# Editing a minibinder against an EthD domain-containing protein

Target, an EthD domain-containing protein: MSGTGTFSVSFTYVNDPKASFDLDYYLKTHMPLVESKWKEFGLLGYKVVQYDTSDPDNQPPLRVVCISTWKDEASWKNAFAQSCTAAILDDVPNFSSIPVKPYTGIFY

Starting binder: DEEFEKFLSFEELKRMLIRILRKALRRNRGSKNREQIKRAVRIFLERIKKAKSIKQLIQIKAWIEFFIYQFDRRAQ

In silico complex, binder last:
């Protein structure tokens, strides 16, 4: 579905060895919540990447990234401004001690 | 980030974030995105009010800065 020009927001979580991230909660609870709130405002889908941290000589800077796709940038801005967004933001401490940092982008 | 945890009281950081939000509203009074900006500011003010730690306020600050970049500084 991600063609050239498709708008994306990546939600990143840094690879801090002192921090916790509950991937099971993220996949089974948080992301369904996100979908339930933002789908009607143009969220098309998402993929979650958990990076390989097994090699001490090749540590990634990120532990987890959610790469979301959106109808367009205007839809993303509108979704983020909806009152339902508070529920999504309030849920983050339930799975992560890592602050989420979002980045916008365009698929090519 | 960690710097704010060491040097600002919880109440000082709260007041700073509210001031940032109010400035964003003033700068965008004529924007076609004015209503979206107002709704987002309301969400951020509610989260600031509910916050119980400097770490929570730092996370809110990161989202506010991201939001401002998307609306206040976006290219055409």
């Amino acid at each position: 579905m991600s063609g050239t020009g498709t708008f994306s927001v990546s939600f990143t979580y840094v690879n801090d060895p002192k921090a916790s991230f509950d991937l099971d909660y993220y996949l089974k609870t948080h992301m369904p919540l996100v979908e339930s709130k933002w789908k009607e405002f143009g969220l098309l889908g998402y993929k979650v990447v958990q990076y390989d941290t097994s090699d001490p000589d090749n540590q990634p800077p990120l532990r987890v990234v959610c790469i979301s796709t959106w109808k367009d940038e205007a839809s993303w801005k509108n979704a983020f401004a909806q009152s339902c967004t508070a529920a999504i933001l309030d849920d983050v401490p339930n799975f992560s001690s890592i602050p989420v940092k979002p980045y916008t982008g365009i698929f090519y | 980030d960690e710097e704010f945890e060491k040097f600002l009281s919880f109440e000082e950081l709260k007041r700073m974030l509210i001031r940032i939000l109010r400035k964003a509203l003033r700068r965008n009074r004529g924007s076609k995105n004015r209503e979206q900006i107002k709704r987002a500011v309301r969400i951020f003010l509610e989260r600031i009010k509910k916050a119980k730690s400097i770490k929570q306020l730092i996370q809110i600050k990161a989202w506010i800065e991201f939001f401002i970049y998307q609306f206040d500084r976006r290219a055409q």

All structures and binding outcomes here are computed predictions, not measurements.

## 1. R47N

What is the expected binding outcome of R47N?

Result: Probably unchanged, so the starting design remains the incumbent, the best so far. Arg47, on binder helix 3, rests against target Asp90 and forms a salt bridge with it. Neutral asparagine offers a hydrogen bond instead, suggesting that the charge pair is dispensable in this design.

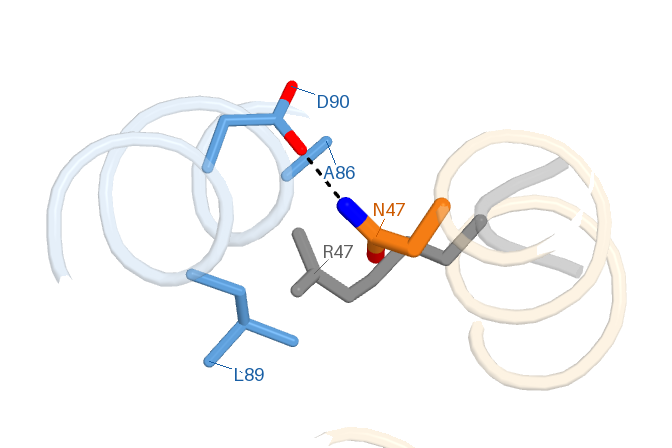
R47N near target Ala86, Leu89 and Asp90, with the old side chain gray, the new one orange and target residues blue. The close-ups each come from a single predicted structure, whose polar contacts are dashed; the description keeps to bonds found in a majority of the models.

## 2. R39I

A quick check on R39I: gain, loss, or wash?

Result: A predicted wash. Both side chains at this helix 3 position only graze the target around Ala81 and Gln82, which may be why trading charge for hydrophobicity matters little.

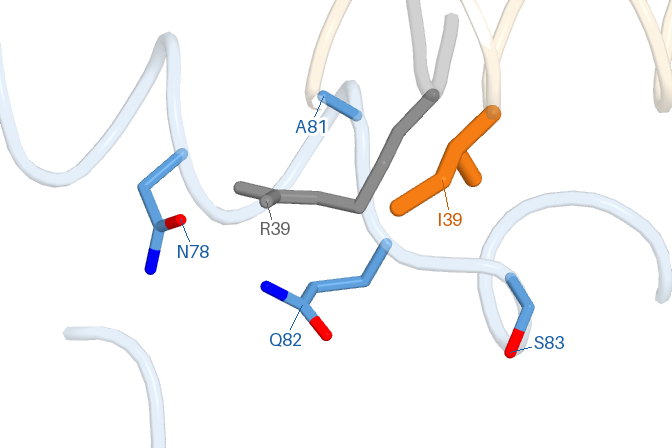
R39I near target Asn78, Ala81, Gln82 and Ser83.

## 3. I43V

How does binding shift, if at all, with I43V?

Result: No shift is predicted. Ile43, on binder helix 3, lies against target Ser83 and Ala86. Valine is one carbon smaller, but its placement is uncertain, so the contacts cannot explain this outcome.

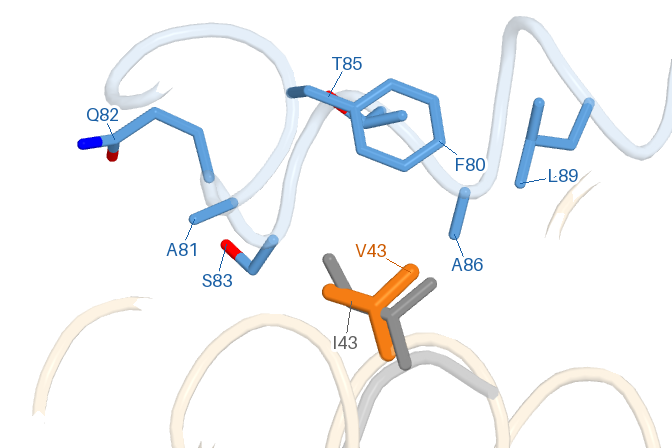
I43V near target Ala81, Ser83 and Ala86.

## 4. R47E

Does the R47E candidate hold the target more tightly?

Result: Seemingly not; its modelled grip stays similar. The salt bridge gives way to a negative charge beside negative target Asp90. Binder Gln70 gains packing and a hydrogen bond with target Trp76, possibly offsetting the repulsion.

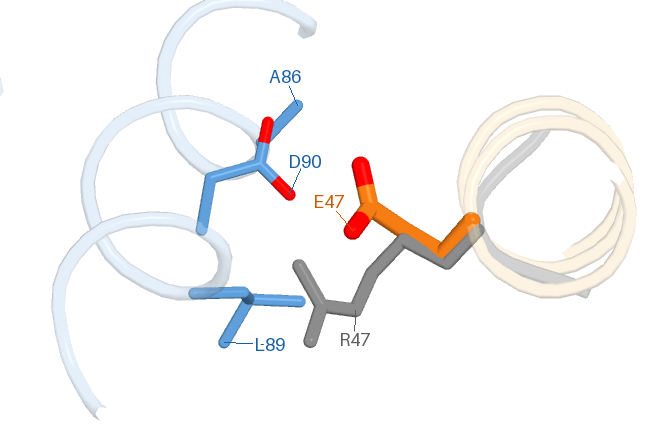
R47E near target Ala86, Leu89 and Asp90.

## 5. Q36Y

Does Q36Y leave the target bound more firmly than the incumbent does?

Result: No, about as firmly, by prediction. Gln36, on binder helix 3, skims target Lys77, Asn78 and Ala81. The larger tyrosine settles against the latter two, but that added contact apparently counts for little.

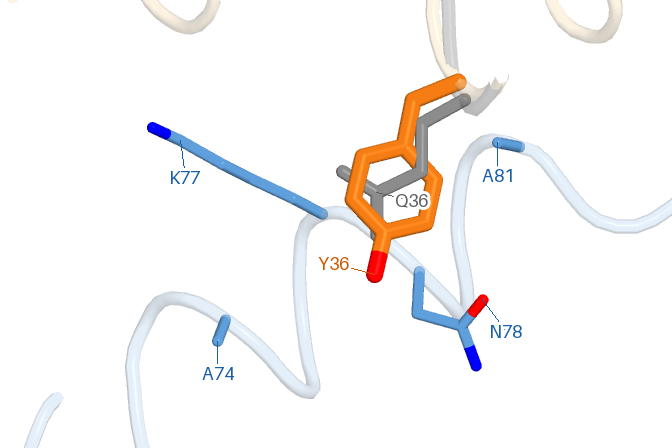
Q36Y near target Lys77, Asn78 and Ala81.

## 6. Q59H

What binding outcome is expected from Q59H?

Result: Much improved predicted binding; this candidate becomes the incumbent. Gln59, on binder helix 4, touches target Pro99 and hydrogen-bonds to the backbone of target Val100. Histidine gives up that bond and nestles among target Val92, Pro93, Ile98 and Pro99. Its flat ring plausibly covers this nonpolar patch better than a flexible amide can.

Elsewhere, binder Phe44 meets target Leu89 and binder Ala62 meets target Pro99, while binder Arg47 loses its packing against target Asp90 but keeps the salt bridge.

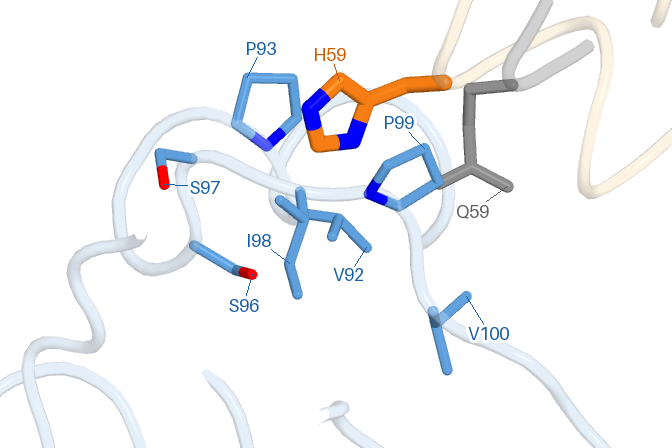
Q59H near target Val92, Pro93, Ile98, Pro99 and Val100.

## 7. A62S

Is A62S a gain, a loss, or a wash?

Result: A computed wash. On binder helix 4, serine keeps alanine's contact with target Pro99 and adds a hydrogen bond to the target's Val100 backbone. That bond may only repay the cost of taking the hydroxyl out of water.

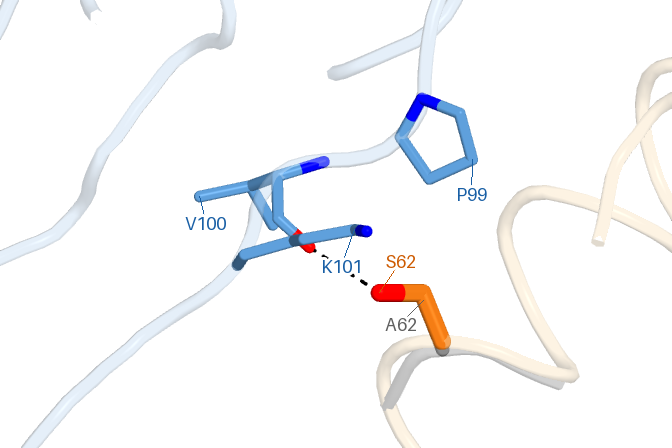
A62S near target Pro99, Val100 and Lys101.

## 8. I43V

With Q59H in place, how does I43V shift binding, if at all?

Result: Predicted binding shifts downward. Binder Ile43 now spans target Ala81, Ser83 and Ala86, whereas valine reaches only Ala86. A new contact between binder Ala40 and target Ala81 apparently cannot compensate. The same edit was neutral earlier, so its effect seems to depend on the surrounding design.

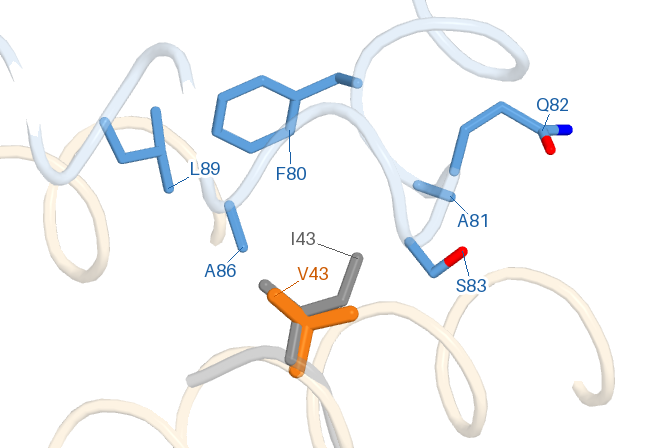
I43V near target Ala81, Ser83 and Ala86.

## 9. F66S

Does the F66S candidate grip the target more tightly?

Result: Seemingly not; its modelled grip loosens. Phe66, on binder helix 4, lies against target Trp76, Pro102 and Thr104. Serine retains only Pro102, and a new hydrogen bond to that residue's backbone seems a poor substitute for the ring. Binder His59, Trp63 and Gln70 also lose contacts.

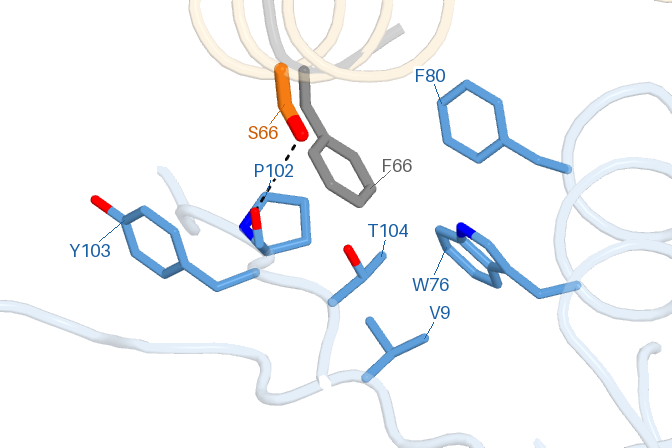
F66S near target Trp76, Pro102 and Thr104.

## 10. F66W

Is the target held more firmly with F66W than by the incumbent?

Result: No, far less firmly, by prediction. Tryptophan keeps target Trp76 and Pro102, exchanges Thr104 for Phe80, and hydrogen-bonds to the Pro102 backbone. However, binder Trp63 parts from target Val92, and binder Gln70 loses its backbone hydrogen bond to target Lys77. The bulkier ring may unsettle its neighbours.

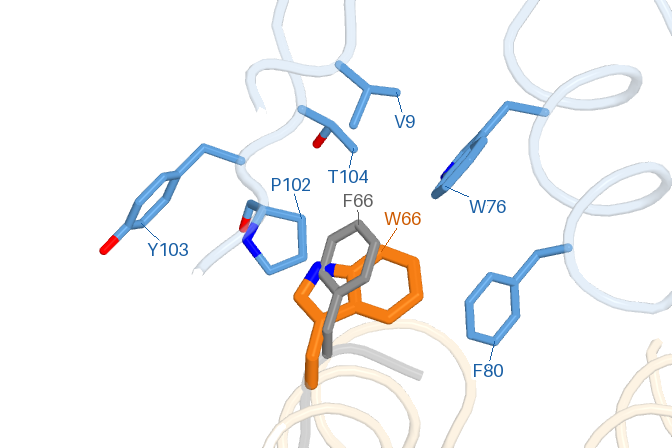
F66W near target Trp76, Phe80 and Pro102.

## 11. R47K

What is the expected effect of R47K on binding?

Result: Greatly diminished predicted binding. Binder Arg47 touches target Ala86 and pairs with target Asp90. Lysine preserves the salt bridge, hydrogen-bonds to the Ala86 backbone and reaches target Leu89, while binder Ile43 loses target Ala81. These modest changes do not explain so large a drop.

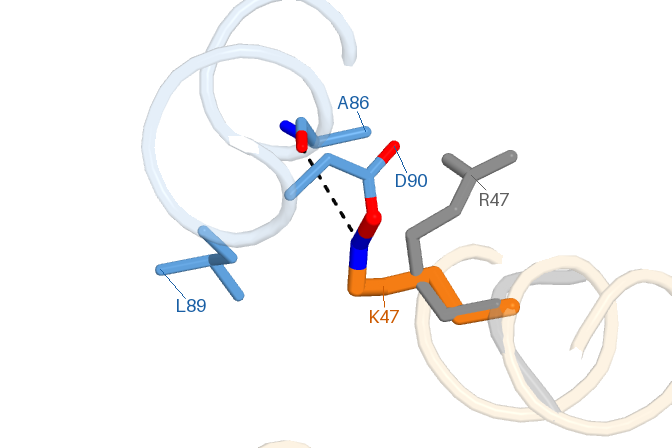
R47K near target Ala86, Leu89 and Asp90.

## 12. I58L

A quick check on I58L: gain, loss, or wash?

Result: A wash is predicted. Ile58, on binder helix 4, leans on target Pro99, which leucine merely brushes. Binder His59 and Ala62 also cover that proline, perhaps making this contact expendable.

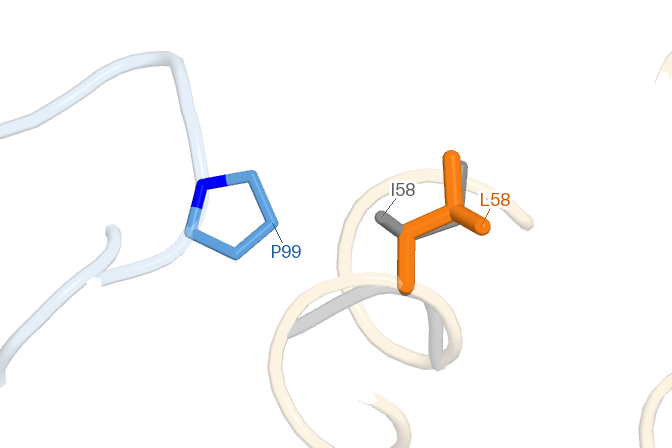
I58L near target Pro99.

## 13. A40L

Which way, if any, does binding shift with A40L?

Result: Predicted binding shifts upward, and A40L joins Q59H in the incumbent. Ala40, on binder helix 3, hardly reaches target Ala81. Leucine extends onto both Ala81 and neighbouring Phe80, probably burying more hydrophobic surface.

The interface also rearranges: binder Gln36 and Phe66 gain target Ala81 and Val9 respectively, while binder Ile43 and Phe44 lose target Ser83 and Phe80.

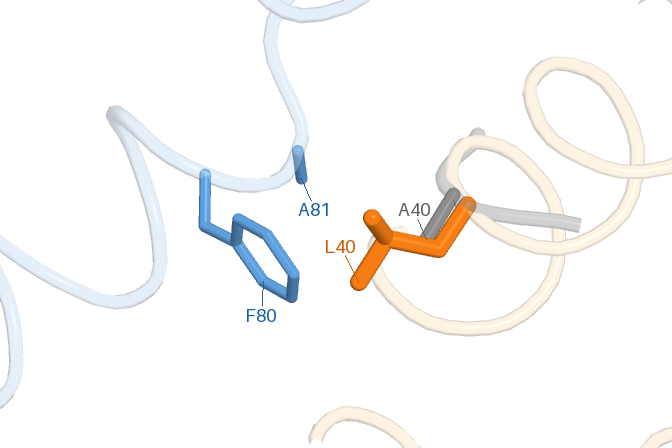
A40L near target Phe80 and Ala81.

## 14. F66E

Does the F66E candidate hold on more tightly?

Result: Seemingly not; its computed grip loosens sharply. Binder Phe66 now sits among target Val9, Trp76, Phe80, Pro102 and Thor104. Glutamate keeps only Phe80 and Pro102, and its charge is probably costly in this largely nonpolar site. Binder Trp63 also loses target Pro102, and binder Gln70 loses target Trp76.

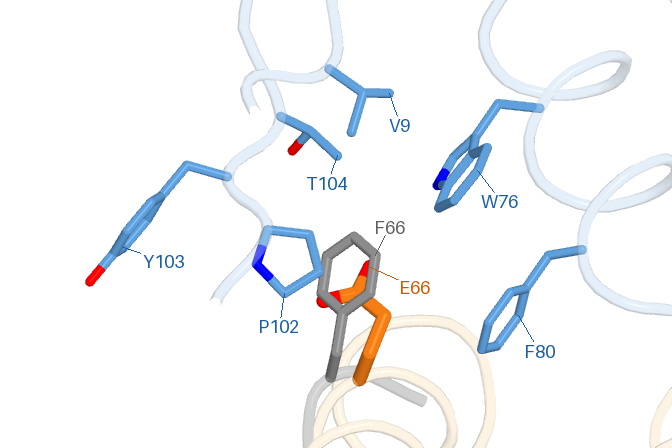
F66E near target Val9, Trp76, Phe80 and Pro102.

## 15. F66I

Does F66I leave the target more firmly bound than the incumbent does?

Result: No, it is predicted to be far less firmly bound. Of the ring's partners, isoleucine retains only target Pro102. Binder Phe71 gains target Phe80, but binder Gln70 stops packing against target Trp76. Hydrophobicity alone seems insufficient without phenylalanine's reach and flat shape.

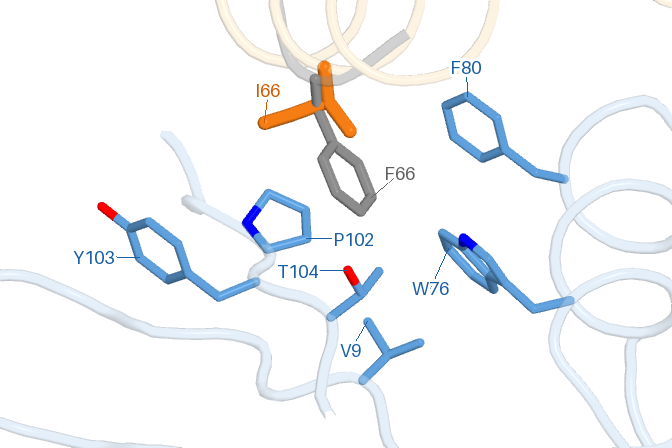
F66I near target Trp76, Phe80 and Pro102.

## 16. Q76N

What binding outcome is expected from Q76N?

Result: Probably unchanged, so the incumbent stands. Binder Gln76, in a loop at the chain's end, has no lasting target contact. The shorter asparagine only grazes target Lys77, presumably too lightly to matter.

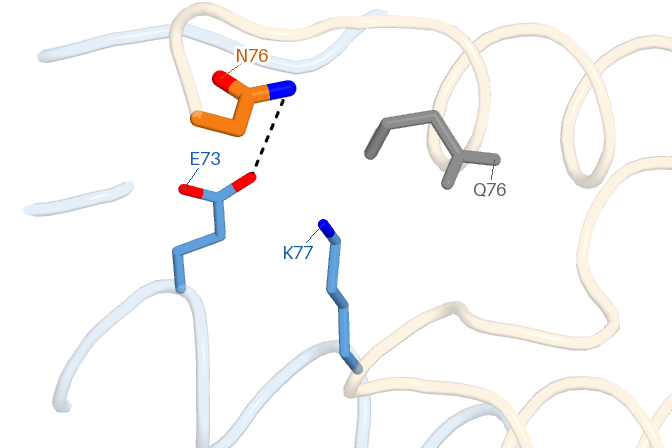
Q76N near target Glu73 and Lys77, with the old binder laid onto the new pose.

## What this target wants from a binder

The best design carries A40L+Q59H. It is predicted to bind far better than the start, and its interface is confidently modelled.

Final binder: DEEFEKFLSFEELKRMLIRILRKALRRNRGSKNREQIKRLVRIFLERIKKAKSIKQLIHIKAWIEFFIYQFDRRAQ

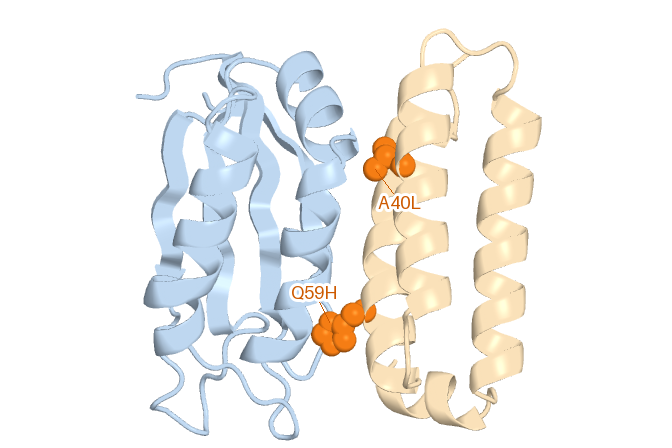
The whole final complex, with the target pale blue, the binder pale orange and the A40L+Q59H side chains as orange spheres.

The predictions favor well-fitted packing over the target's nonpolar surface. On binder helix 4, they favor histidine's compact ring at 59, against target Val92, Pro93, Ile98 and Pro99, and phenylalanine at 66, among target Val9, Trp76, Phe80, Pro102 and Thr104. Between them, binder Trp63 covers a broad hydrophobic patch, although no candidate tests a replacement.

On binder helix 3, they favor aliphatic side chains with enough reach: Leu40 against target Phe80 and Ala81, and Ile43 against target Ala86. Binder Arg47 is the cautious choice opposite target Asp90. Its charge appears optional in the starting design, yet lysine fares far worse after Q59H.

The predictions argue against shortening binder Ile43 once His59 is present, and against making binder Phe66 smaller, charged or bulkier. They show little benefit from the edits tried at binder positions 36, 39, 58, 62 and 76, and an added hydrogen bond is no guarantee of a better design.